Designing a nanobody against a CENP-V/GFA domain protein

The target is a CENP-V/GFA domain-containing protein from an unclassified Hydrogenophaga, and the sequence used here may be just one domain of it.

Target sequence: MTGRCHCGAVSLSAEINPARVFVCHCADCQVLTGSAFRVVAPVVPGSLQVQGNIKGYARTADSGAVRWQFFCPECGTPLYAGAQGGVGMATVRVGVLAERDQLRPTAQLWRRSAQPWVGSLGDVPACERQELLG

The binder is a 118-residue nanobody (VHH).

Starting design: QVQLQESGGGLVQAGGSLRLSCAASGSTSSIFTTGWYRQAPGKEREFVAAIIYNGRTYYADSVKGRFTISRDNAKNTVYLQMNSLKPEDTAVYYCAVTLRDNPLESYWGQGTQVTVSS

Co-folded model of the target and the binder:
Amino acid sequence: MTGRCHCGAVSLSAEINPARVFVCHCADCQVLTGSAFRVVAPVVPGSLQVQGNIKGYARTADSGAVRWQFFCPECGTPLYAGAQGGVGMATVRVGVLAERDQLRPTAQLWRRSAQPWVGSLGDVPACERQELLG
Amino acid sequence: QVQLQESGGGLVQAGGSLRLSCAASGSTSSIFTTGWYRQAPGKEREFVAAIIYNGRTYYADSVKGRFTISRDNAKNTVYLQMNSLKPEDTAVYYCAVTLRDNPLESYWGQGTQVTVSS
């Protein structure tokens, strides 16, 4: 599967198991994503290849583990997370993959932290495009 | 919670062999991938080899044919057999695991030094 940031300066490729697609509702995922939850898929070990200039943000967990979030420095698009150089354990942001429509979530993490409205999003008034809703 | 202890590092002559061990304890039934990574001074940490829970293995191109990853399920221990060692294999080697049900968390050992002299 292939992906790129919004501006195209960074591209990646990876092998993805479509049976392992995760939604994470934890507070850190909400902040890091700027959304109600994060959708990620782990790569097959050693399969992640990245082209272009990427930037990392290192975060140390309470356990002492260091977790890197990688993003495009030009447009800010988050791309994957893992150890620096840790391609065997990276998780790719599903939204940057060209094949994203084939990657339905298969499990949810941290549901106790989920925004309560996520399960009822279908009840929110909607339009097919950007029309104003009355 | 998973704890990892690496062992087997040391000083070895070029062309020699070493076998690294990664013993896992704690909630080891949740482990999906065990991998070996290495970091030389002034360089980024790089992938070496991995074995996933079903036994399939993966290797970086730089070590294919020289290194072999294996697992002893009864001992919760993963091994890295390193043959035909070169000075460029000198690094701190780290064992790391990811979990079956939460790929966002990983656990790392403290590392073991491998030094290959010419």
């Amino acid at each position: 599967m292939t992906g790129r940031c919004h501006c195209g300066a960074v591209s990646l490729s990876a092998e993805i198991n479509p049976a392992r697609v995760f939604v994470c509702h934890c507070a850190d995922c909400q902040v890091l994503t700027g959304s109600a939850f994060r959708v990620v898929a782990p790569v097959v070990p050693g399969s992640l290849q990245v082209q272009g200039n990427i930037k990392g943000y290192a975060r140390t967990a309470d356990s002492g583990a260091v977790r890197w979030q990688f993003f495009c420095p030009e447009c800010g698009t988050p791309l994957y997370a893992g150890a620096q150089g840790g391609v065997g354990m990276a998780t790719v942001r599903v939204g940057v993959l060209a094949e994203r429509d084939q990657l339905r979530p298969t499990a949810q993490l941290w549901r106790r932290s989920a925004q309560p409205w996520v399960g009822s999003l279908g009840d929110v008034p909607a339009c097919e495009r950007q029309e104003l809703l009355g | 919670q998973v704890q990892l202890q690496e062992s087997g590092g040391g000083l070895v002559q070029a062309g020699g062999s070493l076998r690294l061990s990664c013993a896992a304890s704690g909630s080891t039934s949740s482990i999906f991938t065990t991998g070996w990574y290495r970091q030389a001074p002034g360089k980024e940490r790089e992938f070496v080899a991995a074995i996933i829970y079903n036994g399939r293995t993966y290797y970086a191109d730089s070590v294919k044919g020289r290194f072999t990853i294996s697992r002893d399920n009864a001992k919760n221990t993963v091994y890295l057999q390193m043959n035909s060692l070169k000075p460029e294999d000198t690094a701190v080697y780290y064992c790391a695991v990811t979990l079956r049900d939460n790929p966002l968390e990983s656990y790392w050992g403290q590392g073991t030094q491998v030094t290959v002299s010419s």

The site on the target combines strand residues, including Phe22, Cys24, Arg38, Val40, Pro42, Arg67, Thr91 and Leu109, with loop residues such as Arg20, Val44, Pro45 and Met89. In the starting design, the binder's CDR3 lies over the strands and CDR1 meets target Arg20, while CDR2 and the framework rest against the loops around target Pro45 and Met89.

All structures and binding effects described here are computed predictions, not measurements. Residues are numbered sequentially along each chain, not by an antibody scheme. Each trial mutates the running best, initially the starting design, and is compared with it.

Trial 1. True or false: V97P with P103R, both in CDR3, would favor binding to the target. Prediction: false; the pair would disfavor binding. Binder Pro103 sits against target Phe22, Pro42 and Thr91, and binder Val97 grazes target Met89. Neither replacement finds a lasting contact, and the nanobody adopts a different pose. A long, charged arginine seems ill suited to that largely nonpolar patch, but the new proline at 97 could also distort the loop. The starting design remains the running best.

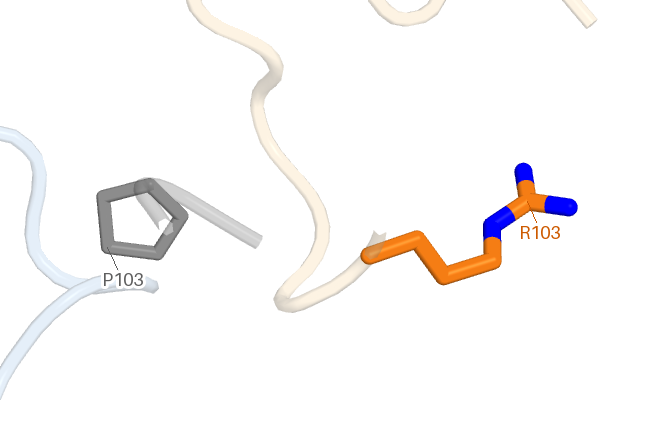
P103R, with the earlier binder overlaid on the variant's pose and no target residue near enough to draw; close-ups show old side chains in gray, new ones in orange and target residues in blue. Here and below, any dashes link polar atoms that lie close in one sampled model; the discussion ignores those that don't recur across predictions.

Trial 2. Is the variant with F32Y in CDR1 and L104Q in CDR3 a stronger binder? Prediction: yes, stronger. Binder Tyr32 lies against target Arg20, as the phenylalanine does. Binder Leu104 touches target Cys24, Val40 and Thr91, with a backbone hydrogen bond to Arg67; of these, Gln104 keeps only Val40, but it adds a hydrogen bond to target Arg38. In the framework, binder Tyr37 loses its bond to the target Met89 backbone, and binder Phe47 leaves target Gly88. An amide that accepts a hydrogen bond from arginine is a plausible source of the gain, though the two mutations are not tested separately. Both are carried forward.

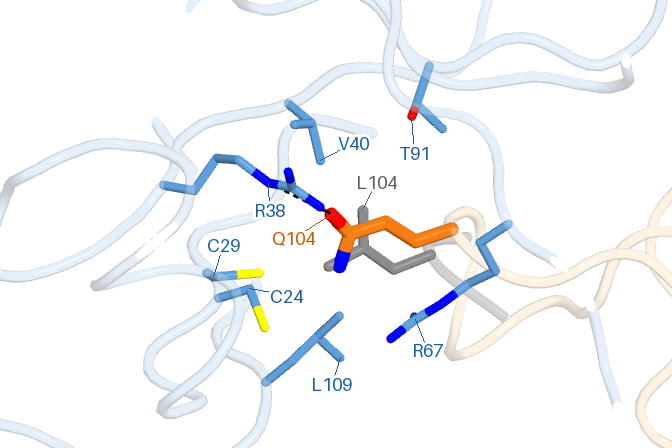
L104Q among target Cys24, Arg38, Val40, Arg67, Thr91 and Leu109.

Trial 3. May I ask whether A50S in CDR2, together with D101Y in CDR3, loosens the binder's hold? Prediction: yes, the hold is reduced. Binder Ala50 rests on target Pro45, whereas Ser50 hydrogen-bonds to that residue's backbone. Tyr101, like the aspartate, only skims the target. Binder Tyr32 and Tyr58 gain hydrogen bonds to target Asn17 and Glu15, respectively, but Tyr58 comes off target Pro45 and binder Gln104 comes off target Val40. The new polar contacts may not repay the lost packing. Neither mutation is kept.

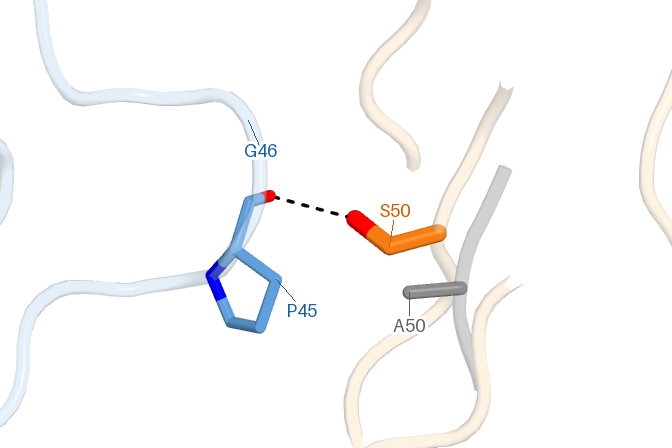
A50S beside target Pro45 and Gly46.

Trial 4. Is it true that Y32E in CDR1 and E105W in CDR3 would leave binding unaffected? Prediction: no, binding would drop sharply. Before the change, binder Tyr32 leans on target Arg20, and binder Glu105 has no stable partner. Afterward, the complex cannot be modelled with confidence. Glutamate might be expected to pair with arginine, but there is no support for that here. Either the missing ring or the bulky tryptophan could be responsible, and both mutations are dropped.

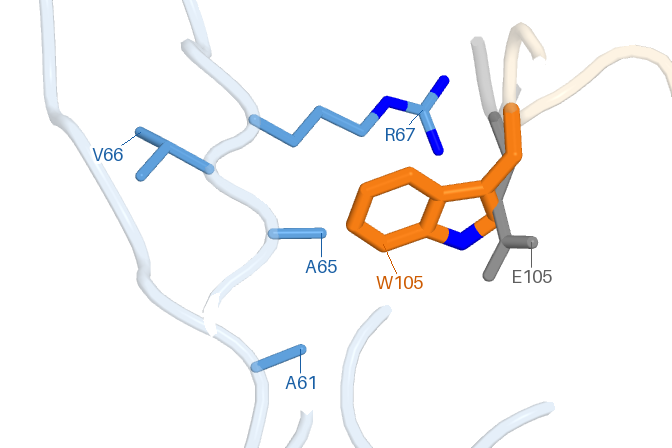
E105W near target Ala61, Ala65, Val66 and Arg67.

Trial 5. True or false: relative to the running best, Y32P alone would favor binding. Prediction: false; it would strongly disfavor binding. Binder Pro32 fails to keep the tyrosine's contact with target Arg20, and the backbone hydrogen bond from binder Leu99 to that arginine also disappears. Some framework contacts around target Gly88 and Met89 return, evidently to little effect. Proline offers no broad face to the arginine and may also bend CDR1. Tyr32 stays.

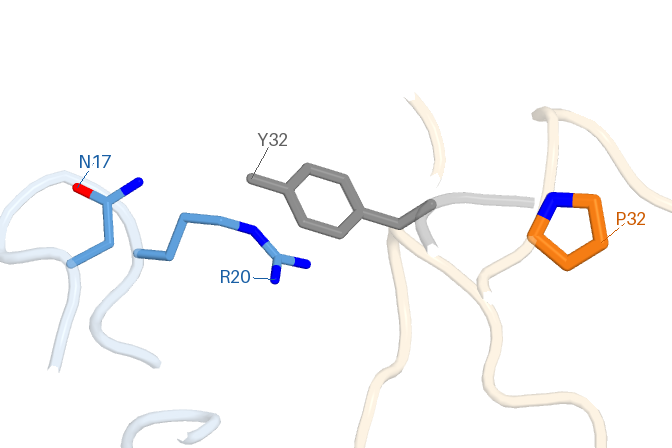
Y32P with target Asn17 and Arg20.

Trial 6. Is the Y32K variant a stronger binder? Prediction: no, it is much weaker. With lysine replacing the ring that lies against target Arg20, no reliable binding pose emerges. Repulsion between positive charges may contribute, but it cannot explain the proline or glutamate variants. A reading that fits them all is that binder position 32 needs an aromatic ring, whose flat face suits the arginine side chain. The running best is unchanged.

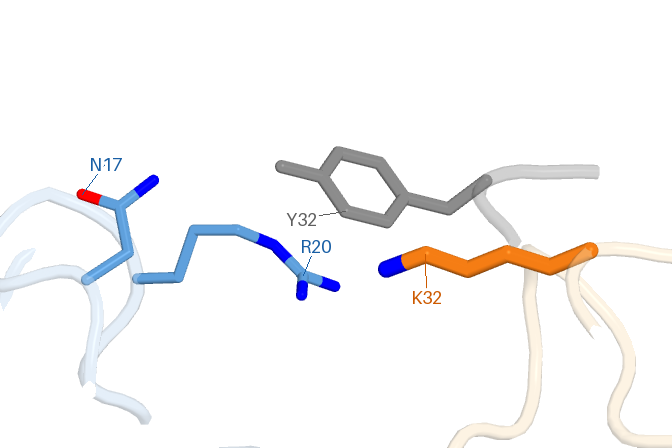
Y32K with target Asn17 and Arg20.

Trial 7. Does T33G, the next position along CDR1, reduce how well the binder holds on? Prediction: yes, the hold is reduced. Binder Thr33 brushes target Pro45 and Met89, while Gly33 brushes only Met89. Binder Ala96 also loses its packing on target Met89, although binder Tyr37 and Phe47 recover their earlier contacts. Threonine's branched side chain may fill a little space or steady the backbone in a way glycine cannot. Thr33 is retained.

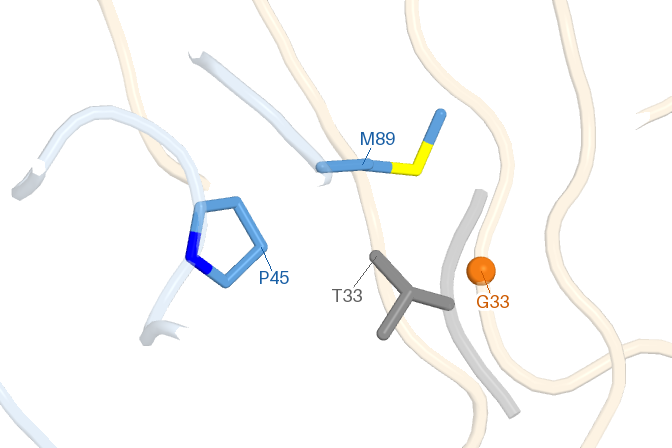
T33G with target Pro45 and Met89.

Trial 8. Would R100W, in CDR3, leave binding to the target unaffected? Prediction: no, binding would fall steeply. Binder Arg100 makes a backbone hydrogen bond to target Arg20. Trp100 lacks it and makes only glancing contact with target Arg20 and Phe22. A side chain can influence a backbone bond by changing how its loop sits, and the bulky indole may do so here. Arg100 stays.

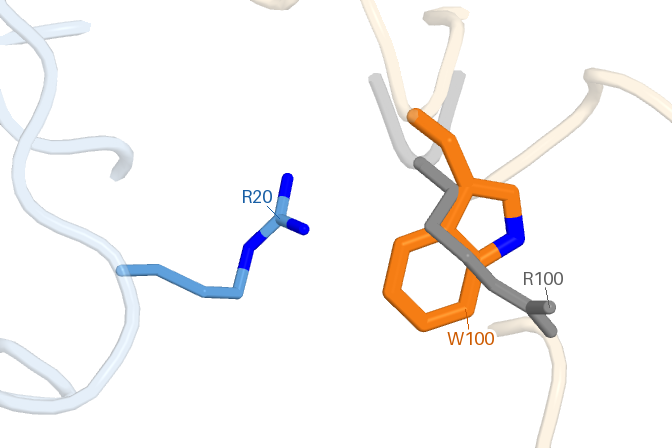
R100W beside target Arg20.

Trial 9. True or false: T33S in CDR1 with P103K in CDR3 would favor binding. Prediction: false; binding would suffer badly. In the running best, binder Thr33 lightly touches target Pro45 and Met89, and binder Pro103 nestles against target Phe22 and Pro42. The variant yields no trustworthy pose. As in trial 1, a flexible, positive side chain replaces the compact proline, which makes lysine the likelier cause, though serine's share is unknown. Neither is carried forward.

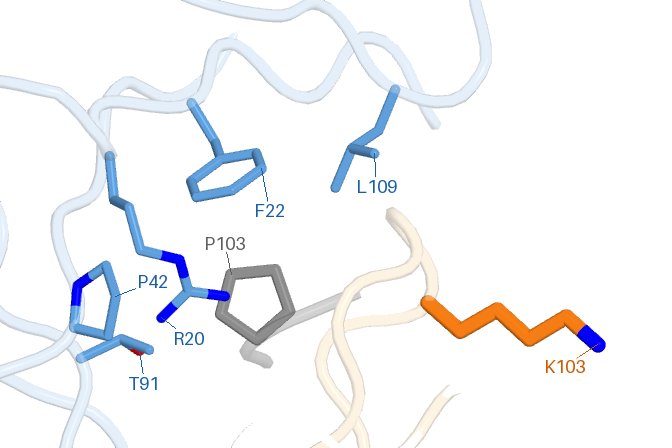
P103K, with the variant overlaid on the earlier design's pose, among target Arg20, Phe22, Pro42, Thr91 and Leu109.

Trial 10. Is the D101Q variant, altered in CDR3, a stronger binder? Prediction: yes, stronger. Aspartate and glutamine both make only faint contact with target Phe22 and Leu109, so direct contacts do not explain the gain. The neighbors change, however: binder Asn102 now packs against target Leu109 and binder Pro103 against target Thr91, while binder Leu99 loses its backbone bond to target Arg20. Glutamine may let the loop settle more closely onto the strands. This variant becomes the running best.

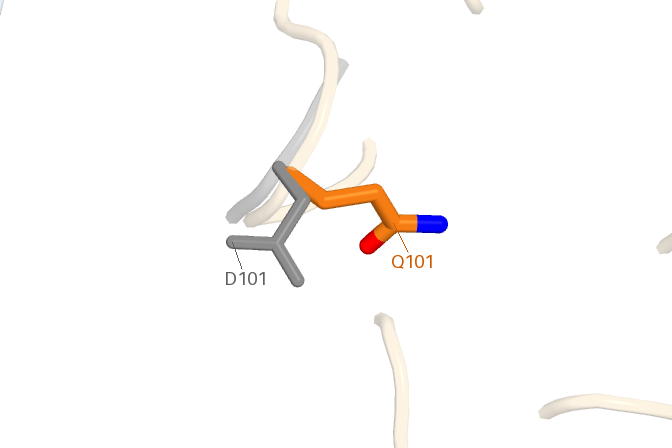
D101Q, with no target residue near enough to draw.

Trial 11. If I may ask, do Y58L in CDR2 and S106T in CDR3 weaken the binder's grip? Prediction: yes, the grip weakens. Binder Leu58 still covers target Val44 and Pro45, and binder Thr106 still meets target Met89. New contacts include a salt bridge between binder Arg56 and target Glu15, but binder Asn102 and Pro103 lose their packing on target Leu109 and Thr91. These are the contacts gained in trial 10, which suggests that the seating of CDR3 matters more than the added salt bridge. Both mutations are set aside.

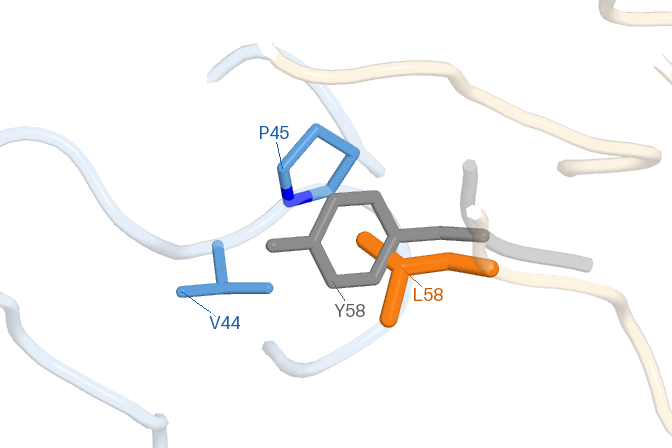
Y58L with target Val44 and Pro45.

Trial 12. Is it true that T98D, in CDR3, would make no difference to binding? Prediction: no, binding would rise. Binder Asp98 rests against target Met89, just as the threonine does. Binder Tyr37 gains packing on target Val87, and binder Leu99 recovers its backbone hydrogen bond to target Arg20. Aspartate is not an obvious partner for methionine and forms no salt bridge with the target, so the benefit may come indirectly, through loop shape. T98D joins the running best.

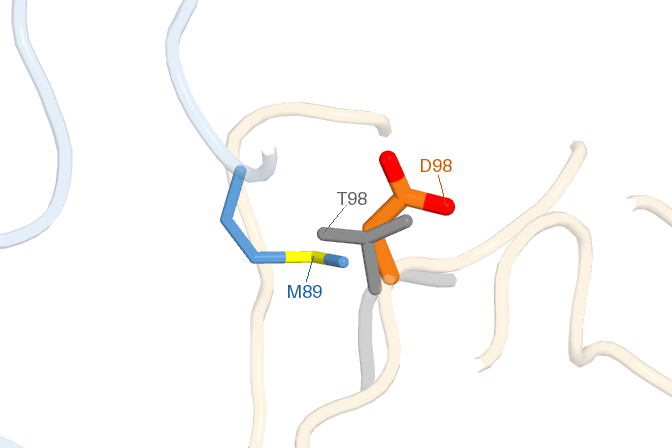
T98D beside target Met89.

Trial 13. True or false: I52N, in CDR2, would favor binding to the target. Prediction: false; it would disfavor binding. Both side chains lie at the edge of contact with target Pro45, and the visible loss is elsewhere, as binder Tyr37 slips off target Val87. A nonpolar residue may suit the proline's surroundings better, but the contacts leave the reason uncertain. Ile52 is kept.

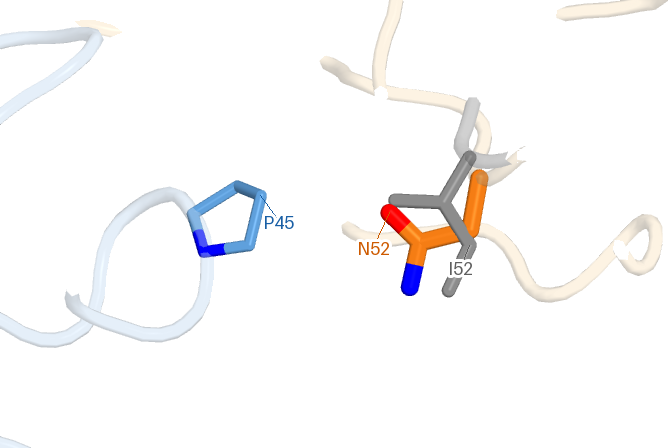
I52N beside target Pro45.

Trial 14. Is the variant with Y32F and Q104L, which restores both starting residues, a stronger binder? Prediction: no, it is weaker. Binder Phe32 keeps the contact with target Arg20. Binder Leu104 packs against target Cys24, Val40 and Leu109 and preserves the backbone bond to Arg67, but it cannot make glutamine's hydrogen bond to target Arg38. This agrees with trial 2 and suggests that the polar contact outweighs extra nonpolar packing, although the tyrosine hydroxyl could also contribute. Tyr32 and Gln104 remain.

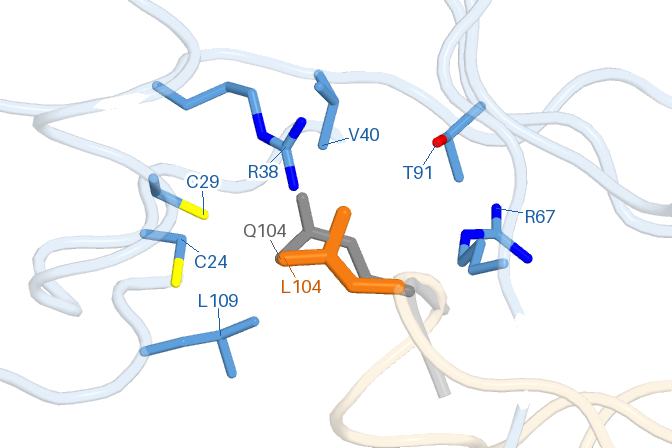
Q104L among target Cys24, Arg38, Val40, Arg67, Thr91 and Leu109.

Trial 15. Do Q101Y and Q104V, both in CDR3, reduce the binder's hold on the target? Prediction: yes, the hold is reduced. Despite its size, binder Tyr101 only skims target Phe22 and Leu109, as glutamine does. Binder Val104 gives up the hydrogen bonds to target Arg38 and Arg67 and the firm contact with Val40, leaving only light touches. Valine is probably too short for this spot, and it has no polar tip, but tyrosine may share the cost. Both glutamines stay.

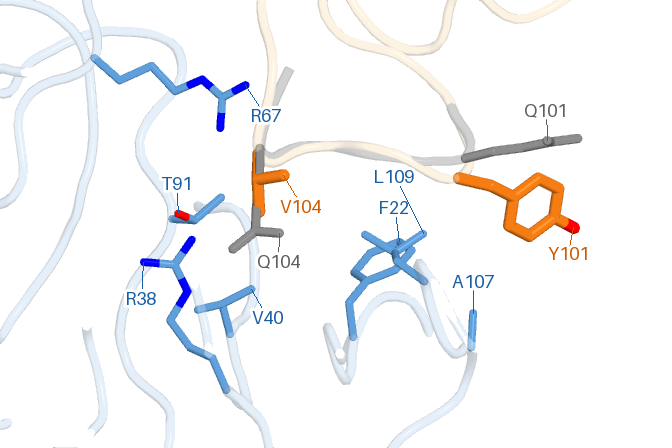
Q104V and Q101Y, with target Phe22, Arg38, Val40, Arg67, Thr91 and Leu109.

Trial 16. Is it true that P103I would leave binding unaffected? Prediction: no, binding would drop greatly. Binder Ile103 keeps proline's contacts with target Phe22 and Thr91 but exchanges Pro42 for Leu109. Binder Asn102 in turn loses target Leu109, and binder Gln104 shifts from target Val40 to Cys24. Since isoleucine is nonpolar, charge cannot be the whole problem with substitutions here. Proline's ring probably both fits the patch and holds its neighbors in place. Pro103 stays.

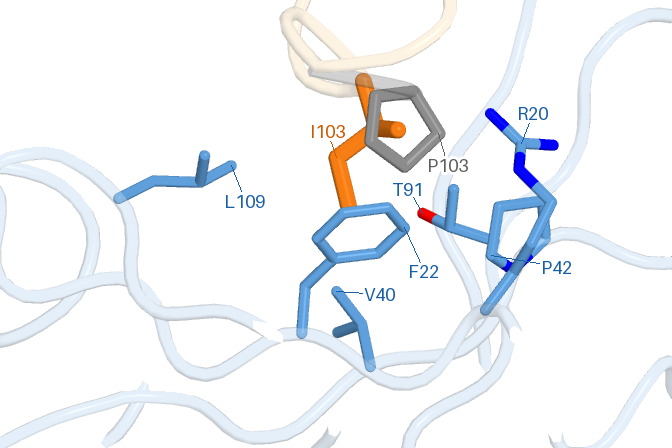
P103I among target Arg20, Phe22, Val40, Pro42, Thr91 and Leu109.

The best design overall is the one from trial 12, carrying F32Y, T98D, D101Q and L104Q. It is predicted to bind far better than the starting design, and its interface is modelled with confidence.

Final design: QVQLQESGGGLVQAGGSLRLSCAASGSTSSIYTTGWYRQAPGKEREFVAAIIYNGRTYYADSVKGRFTISRDNAKNTVYLQMNSLKPEDTAVYYCAVDLRQNPQESYWGQGTQVTVSS

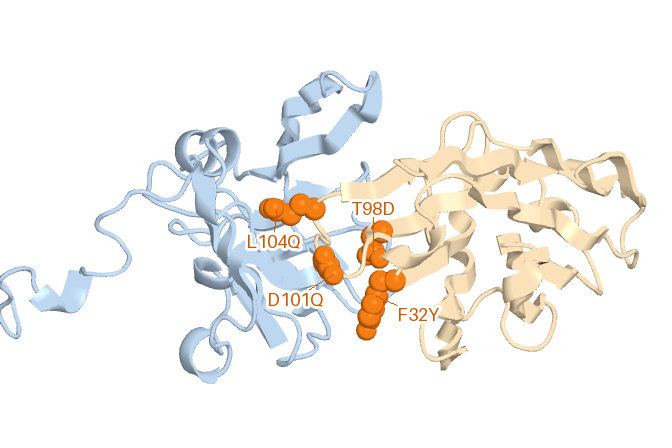
The whole final complex, with the target in pale blue, the binder in pale orange and side chains that differ from the start as orange spheres.

What does this target want from a binder? Around target Arg20, the predictions favor an aromatic ring at binder position 32, with Arg100 retained and backbone hydrogen bonds from binder positions 99 and 100. Over the strands, they favor a rigid proline at binder position 103, against target Phe22, Pro42 and Thr91. Next to it they favor a glutamine at 104, long enough to pack on target Val40 and polar enough to bond to Arg38. Binder Gln101 and Asp98 appear to help indirectly, by seating CDR3.

Along the target's loops, the favored design keeps binder Phe47, Ala50 and Tyr58 around target Pro45, with Ile52 close by, and binder Thr33, Tyr37 and Trp108 against target Met89. The predictions argue against proline or a charged residue at binder position 32, glycine at 33, asparagine at 52, tryptophan at 100 and replacing Pro103. They also caution against accepting new polar contacts at the edge of the site when CDR3 loses packing in exchange.